Student: The target is bacterial elongation factor P. Its sequence: MIAANDVRPGMIVEMDNGLYTCTDFQHVKPGKGGAFVKAKFKNFYTGSIADKTLRPEEKFHLVKIFKKNVSFLYQSQDNYVFMDSDSYEQVEVSRDKVGSATGFLKENDDVCLLSRDDTGEVMGVELPTAVNLTVTETDHGFKGNTVSGATKPATMETGLSILVPLFINVGDVLRVDTRTSEYIERA

The starting minibinder: MTDAAQIYEFAWNLLRRRGYRGSTREMAELIANILLYDREEFIKAYEEEFDPEVAEEAFDEVLEKVGLQ

Predicted structure:
């Protein structure tokens, strides 16, 4: 448990059936009346932000996250199976915990699992900022029907669909930003 | 592939190296605008990497292919 007055940006707290990251904090001491805390909390899963005005002594469940180095082995139904780089033990993570990272995972790629320190529960996957993906499907390069711009959709080997420049062809290996899903350069 | 495709990719990579950031669509539109209105810098950089006799013709082909005529 942690008091509202001790919460700082970057801390994760559990409240109202959800996990929230503190993104802003202000201790306010008005001339009259009691001190209060103004804080912003971002929902860990939805990304929505809530402004809160809190009593300094209000208690929250502090959650610490730790990272574990793993490699991705394979997908089985709705589960993604990873191997701990140190212990070689296998860890299954459900698709909903992997989330959007599914579009960037290739067999044997190194990633991090994010786990709660208190329960060991895996909360998600942290990807490198960029990964290399091979194009499996896209239109031919310079087609004559570019009506509104110079981009076209491309399907990657993982099933991810992104927009690419017209000079990209099937078989090309692309460096892709894992945070934005944007084409960076040919790998 | 084509000379025009090579120039388009060259311009893309040059912008990335110079720190330009943006979505794929924003980058493509920026390149087209530079080729229309301020191409001298890219022609100079291109001629250091490729045959200078092809550079001017290739830029016009890029603009035509991406639909900014």

Where does the binder sit?

Tutor: On a patch of target strands and loops, where hydrophobic Phe142, Pro165, Phe167 and Tyr183 lie alongside small Ala150 and charged Glu182 and Arg186. The binder has three helices and 69 residues, so every higher number here belongs to the target. All structures and outcomes are predictions, with no binding measured.

Student: The first round makes A4I, E9D and R16Q in helix 1, plus G67N in a loop off the interface. Ala4 touches the target's Phe142, Glu9 meets Phe167 and forms a salt bridge with Arg186, and Arg16 hydrogen-bonds to the backbone of Tyr183 and Ile184. Which way does predicted binding move?

Tutor: Sharply downward, so the starting design remains the current lead. The variant cannot be placed reliably. Shortening residues 9 and 16 may put their polar partners out of reach, but no edit can be singled out.

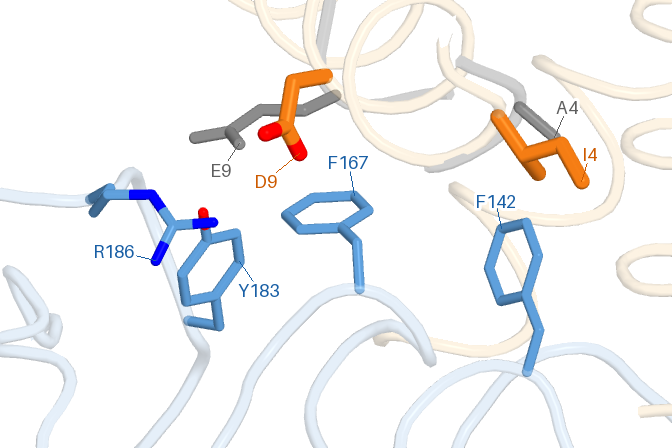
A4I and E9D near target Phe142, Phe167 and Arg186, with old side chains gray, new ones orange and target residues blue. Each close-up shows one of several predicted models, with close polar atoms joined by dashes; the text goes by what most predictions agree on, which may be fewer bonds.

Student: Lys65, in helix 3, rests against the target's Phe142. Briefly, K65A and predicted binding?

Tutor: It improves, and K65A is carried forward. Ala65 still touches Phe142. A methyl group probably suits that ring better than a long, flexible, charged chain.

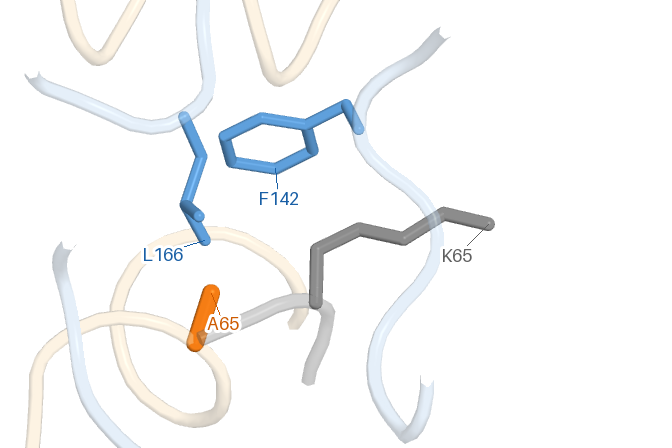
K65A beside target Phe142 and Leu166.

Student: Trp12, in helix 1, lies against the target's Pro165, Phe167 and Tyr183 and hydrogen-bonds to the Ile184 backbone. Imagine the current lead with only W12E. How would its modelled affinity compare?

Tutor: Far lower, with no dependable pose. Glutamate can neither cover that hydrophobic surface nor donate the indole's hydrogen bond, and burying its charge is probably costly.

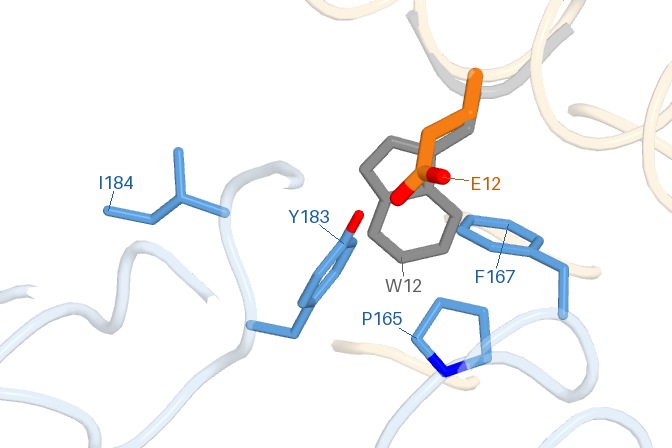
W12E among target Pro165, Phe167, Tyr183 and Ile184.

Student: Now Y8L, S23H, R25Y and A65Y. Tyr8, in helix 1, contacts the target's Phe142, Pro165 and Phe167 and hydrogen-bonds to the Ala150 backbone. Loop residue Ser23 grazes Glu182, Arg25 in helix 2 grazes Thr151 and Leu163, and Ala65 meets Phe142. Has predicted binding improved over the current lead?

Tutor: No, it declines steeply, and no trustworthy pose emerges. Tyrosine may be too bulky at 65, though the edits' effects cannot be separated here.

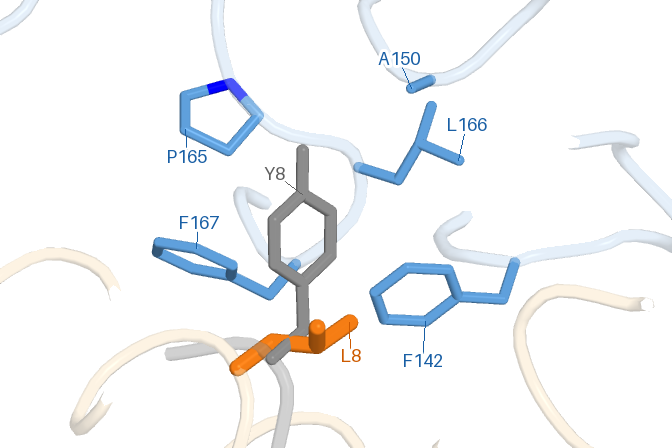
Y8L with target Phe142, Ala150, Pro165 and Phe167.

Student: Before I put Y8L alone on an order sheet, does replacing that same tyrosine hurt predicted binding?

Tutor: Yes, it suffers, so the current lead stands. Leu8 keeps the target's Phe142 and Phe167 but loses Pro165 and the bond to Ala150, probably leaving a gap. Binder Thr24 and Arg25 gain hydrogen bonds to the target's backbone, apparently without compensating.

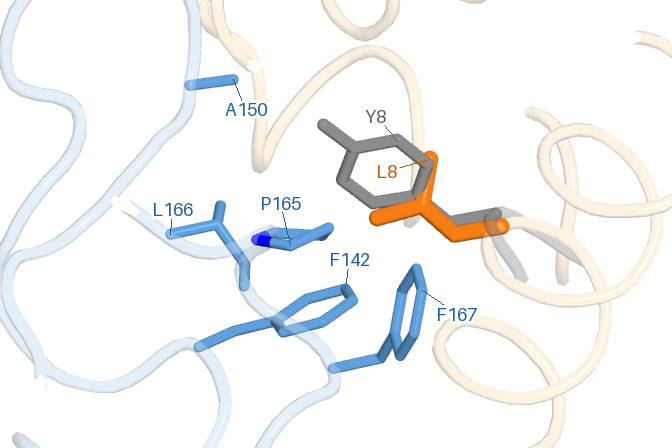
Y8L near target Phe142, Ala150, Pro165 and Phe167.

Student: I need predicted binding at least as good as the current lead's. Does Y8L with A28M clear that bar? Tyr8 has the contacts just described, and Ala28, in helix 2, touches the target's Ala150.

Tutor: Yes, the pair is predicted to surpass it, and both edits are kept. Leu8 again meets the target's phenylalanines, while Met28 reaches Gly149, Ala150 and Pro165. Binder Ala5 gains contact with Phe167, and Ala65 gains a backbone-to-backbone hydrogen bond with Ala150, though Arg16 loses its bond to Tyr183.

Since Y8L alone does worse, A28M makes the difference in this background. Its flexible, nonpolar chain plausibly covers the part of Pro165 that tyrosine vacates.

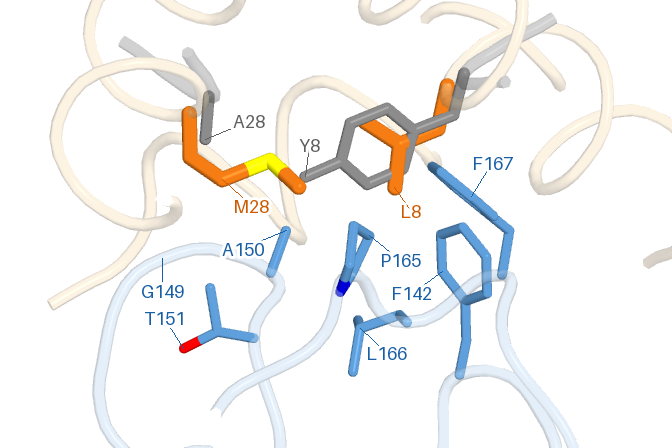
Y8L and A28M with target Phe142, Gly149, Ala150, Pro165 and Phe167.

Student: This round puts A4V, A5M, W12M and R16S into helix 1. Ala4 touches the target's Phe142, Ala5 touches Phe167, Trp12 covers its hydrophobic patch, and Arg16 just brushes Ile184. Where does computed binding go?

Tutor: A long way down, without a credible pose. Losing tryptophan is a likely cause given W12E, as methionine also lacks its broad ring and hydrogen-bond donor, but the other edits may contribute.

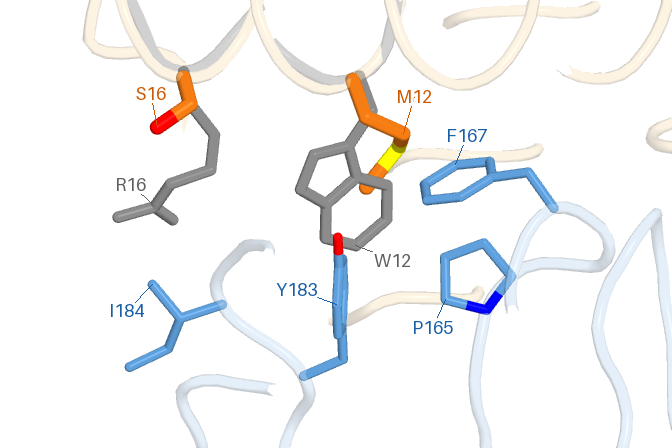
W12M and R16S near target Pro165, Phe167, Tyr183 and Ile184.

Student: Glu9 lies against the target's Phe167 and pairs with Arg186, while Val66, in helix 3, touches Ala150. In short, what do E9I and V66Y do to predicted binding?

Tutor: They impair it badly. The binder adopts a different pose, with Ile9 against the target's Ser161, Ile162 and Leu163, and Tyr66 skimming Thr151 and Leu163. The missing salt bridge, the added bulk or both may disfavor the original placement.

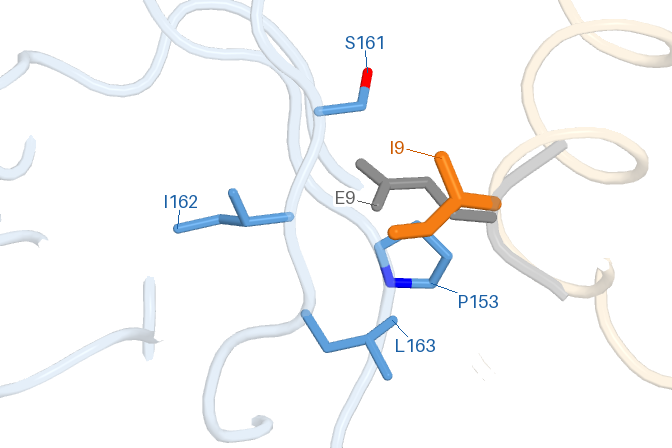
E9I with target Ser161, Ile162 and Leu163.

Student: Suppose only V66Q separates a variant from the current lead, replacing that valine against the target's Ala150. How does expected affinity compare?

Tutor: It is lower. Gln66 makes no lasting target contact, and binder Ala65 loses its backbone bond to Ala150. Compact, nonpolar valine probably helps seat this end of helix 3.

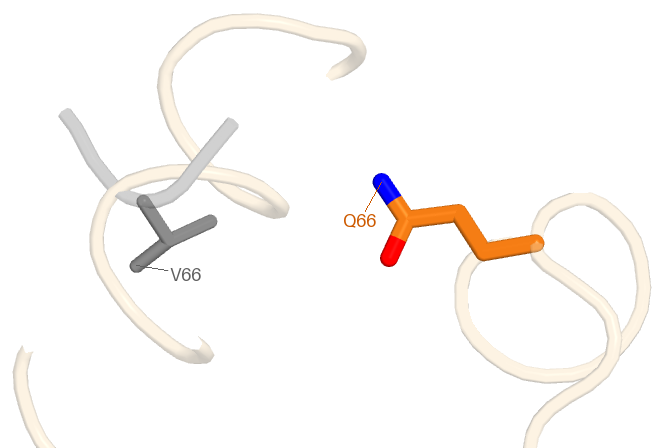
V66Q, with no target residue near enough to be drawn.

Student: Take S23D, V62D, A65V and V66I. Ser23 touches the target's Glu182. In helix 3, Val62 grazes Phe142, Ala65 meets Phe142 and bonds to Ala150, and Val66 touches Ala150. Is modelled binding better than the current lead's?

Tutor: No, it is far worse. The pose shifts, residues 62, 65 and 66 all lack steady target contact, and Asp23 sits close to the similarly negative Glu182. Repulsion and a disturbed helix 3 are both plausible causes.

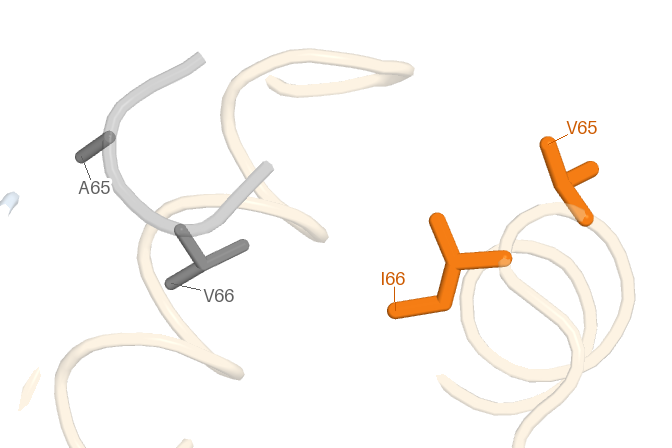
A65V and V66I, with no target residue within drawing range.

Student: Thr24, in helix 2, nestles against the target's Thr151, Val164 and Pro165. It hydrogen-bonds to the Leu163 backbone, and to Glu182 through both its side chain and backbone. Ala45, in the same helix, is off the interface. Before I order T24V with A45L, is binding predicted to suffer?

Tutor: No, the prediction is essentially neutral, and the current lead stays. Val24 keeps the target's Thr151 and Pro165 and its own backbone bond to Glu182, while Leu45 makes no steady contact. The threonine hydroxyl appears dispensable.

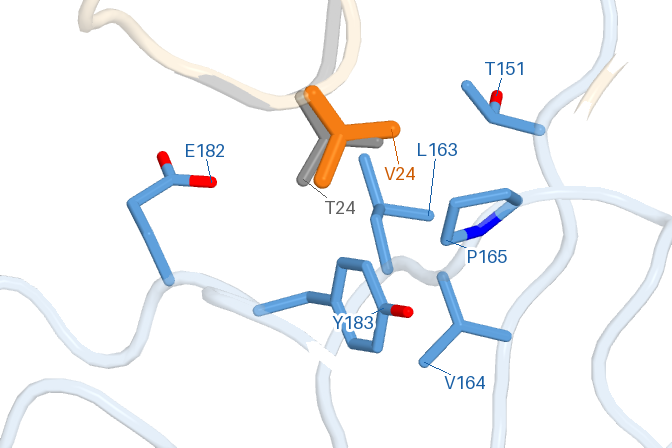
T24V among target Thr151, Leu163, Pro165 and Glu182.

Student: Next come T24V, M28A, I34Y and A58V. Thr24 sits as before, and Met28 spans the target's Gly149, Ala150 and Pro165. Ile34 in helix 2 and Ala58 in helix 3 have no stable target contacts. Does this variant at least match the current lead's predicted binding?

Tutor: No, it falls far short. The pose shifts, Ala28 scarcely reaches the target's Ala150, and Val24 keeps its packing but no hydrogen bonds. With T24V tolerated earlier, losing methionine is the likeliest cause, although the other edits could disturb the fold.

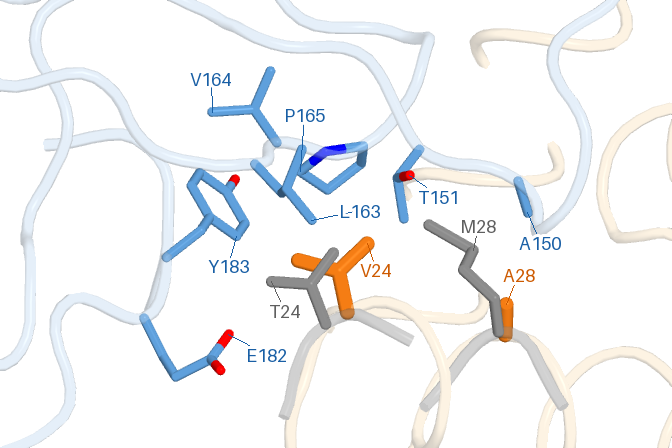
T24V and M28A near target Ala150, Thr151, Pro165 and Glu182.

Student: Ala4 rests on the target's Phe142. In which direction does A4L move predicted binding?

Tutor: Downward. Leu4 still touches Phe142, but binder Ala65 loses its bond to Ala150, and Met28 trades Gly149 for Thr151. The larger side chain may nudge the binder off its seat.

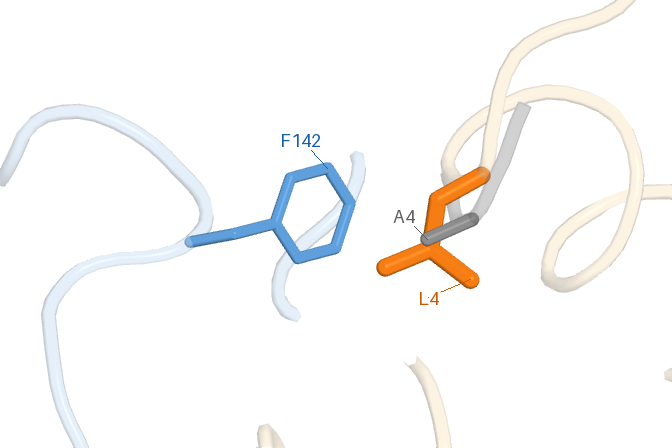
A4L beside target Phe142.

Student: Back to Thr24, with its packing around the target's Pro165 and bonds to Leu163 and Glu182. Briefly, T24S and computed binding?

Tutor: No real effect, so threonine stays. Ser24 keeps both bonds to the target's Glu182 but gives up the packing and the Leu163 bond. Both tolerated variants at 24 retain the backbone bond to Glu182, which may matter more than the particular small side chain.

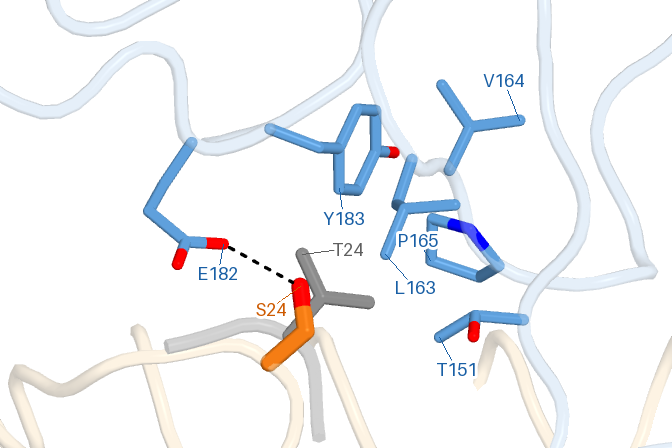
T24S among target Thr151, Leu163, Pro165 and Glu182.

Student: Ala65 touches the target's Phe142 and shares a backbone bond with Ala150. Picture the current lead with just A65N. How does its predicted affinity compare?

Tutor: It comes out lower. Asn65 still meets Phe142, but the backbone bond is gone. Like lysine, asparagine is larger and more polar than alanine, and probably fits this close approach less well.

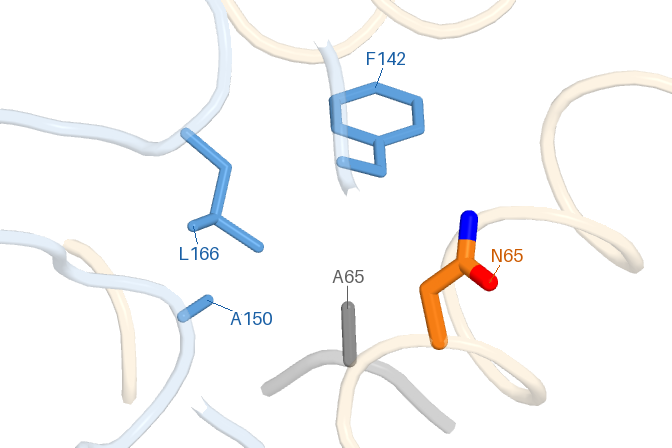
A65N with target Phe142, Ala150 and Leu166.

Student: Consider A5E, P52E, A55P and L68A. Ala5 touches the target's Phe167, and the others lie in loops without steady target contact. Does predicted binding improve on the current lead?

Tutor: Yes, it improves, and all these edits are kept. Glu5 lies along the target's Phe142 and Phe167 and hydrogen-bonds to Asn169, while the loop residues stay off the interface. Binder Val62 now rests on Phe142, and Val66 leaves Ala150. Glutamate may help by laying its carbon stem on the rings while its tip reaches a polar partner, but the loop edits could also reposition helix 3.

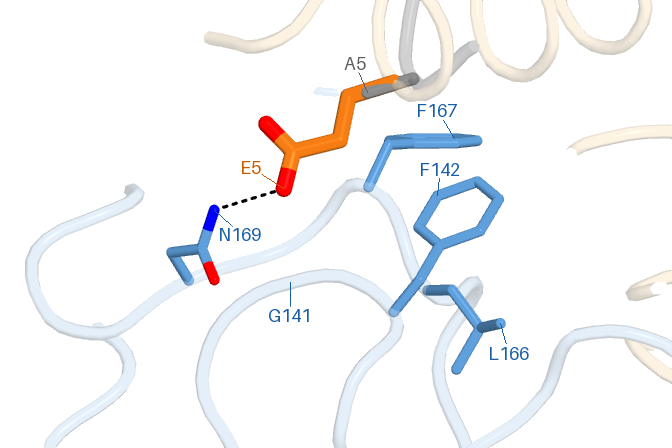
A5E near target Phe142, Phe167 and Asn169.

Student: Which design is best overall?

Tutor: That one, predicted to bind far better than the start, with a confidently modelled interface. It carries A5E, Y8L, A28M, P52E, A55P, K65A and L68A.

Its sequence: MTDAEQILEFAWNLLRRRGYRGSTREMMELIANILLYDREEFIKAYEEEFDEEVPEEAFDEVLEAVGAQ

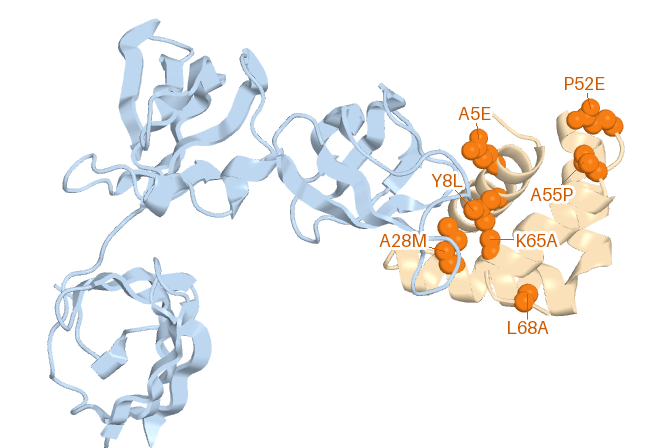
The final complex, with the target pale blue, the binder pale orange and side chains that differ from the start as orange spheres.

Student: So what does this target want from a binder?

Tutor: The predictions favor close nonpolar coverage of the target's Phe142, Pro165 and Phe167. On the binder, that means tryptophan at 12, methionine at 28 when 8 is leucine, and small alanines at 4 and 65. Around that core they favor glutamate at 9 facing the target's Arg186, and possibly at 5 reaching Asn169, though neither is tested alone. Binder position 24 accepts small side chains that preserve its backbone bond to Glu182.

They argue against removing the binder's Trp12, shrinking Tyr8 without filling the space, enlarging 4 or 65, putting polar glutamine at 66 and, more tentatively, placing a negative charge beside the target's Glu182.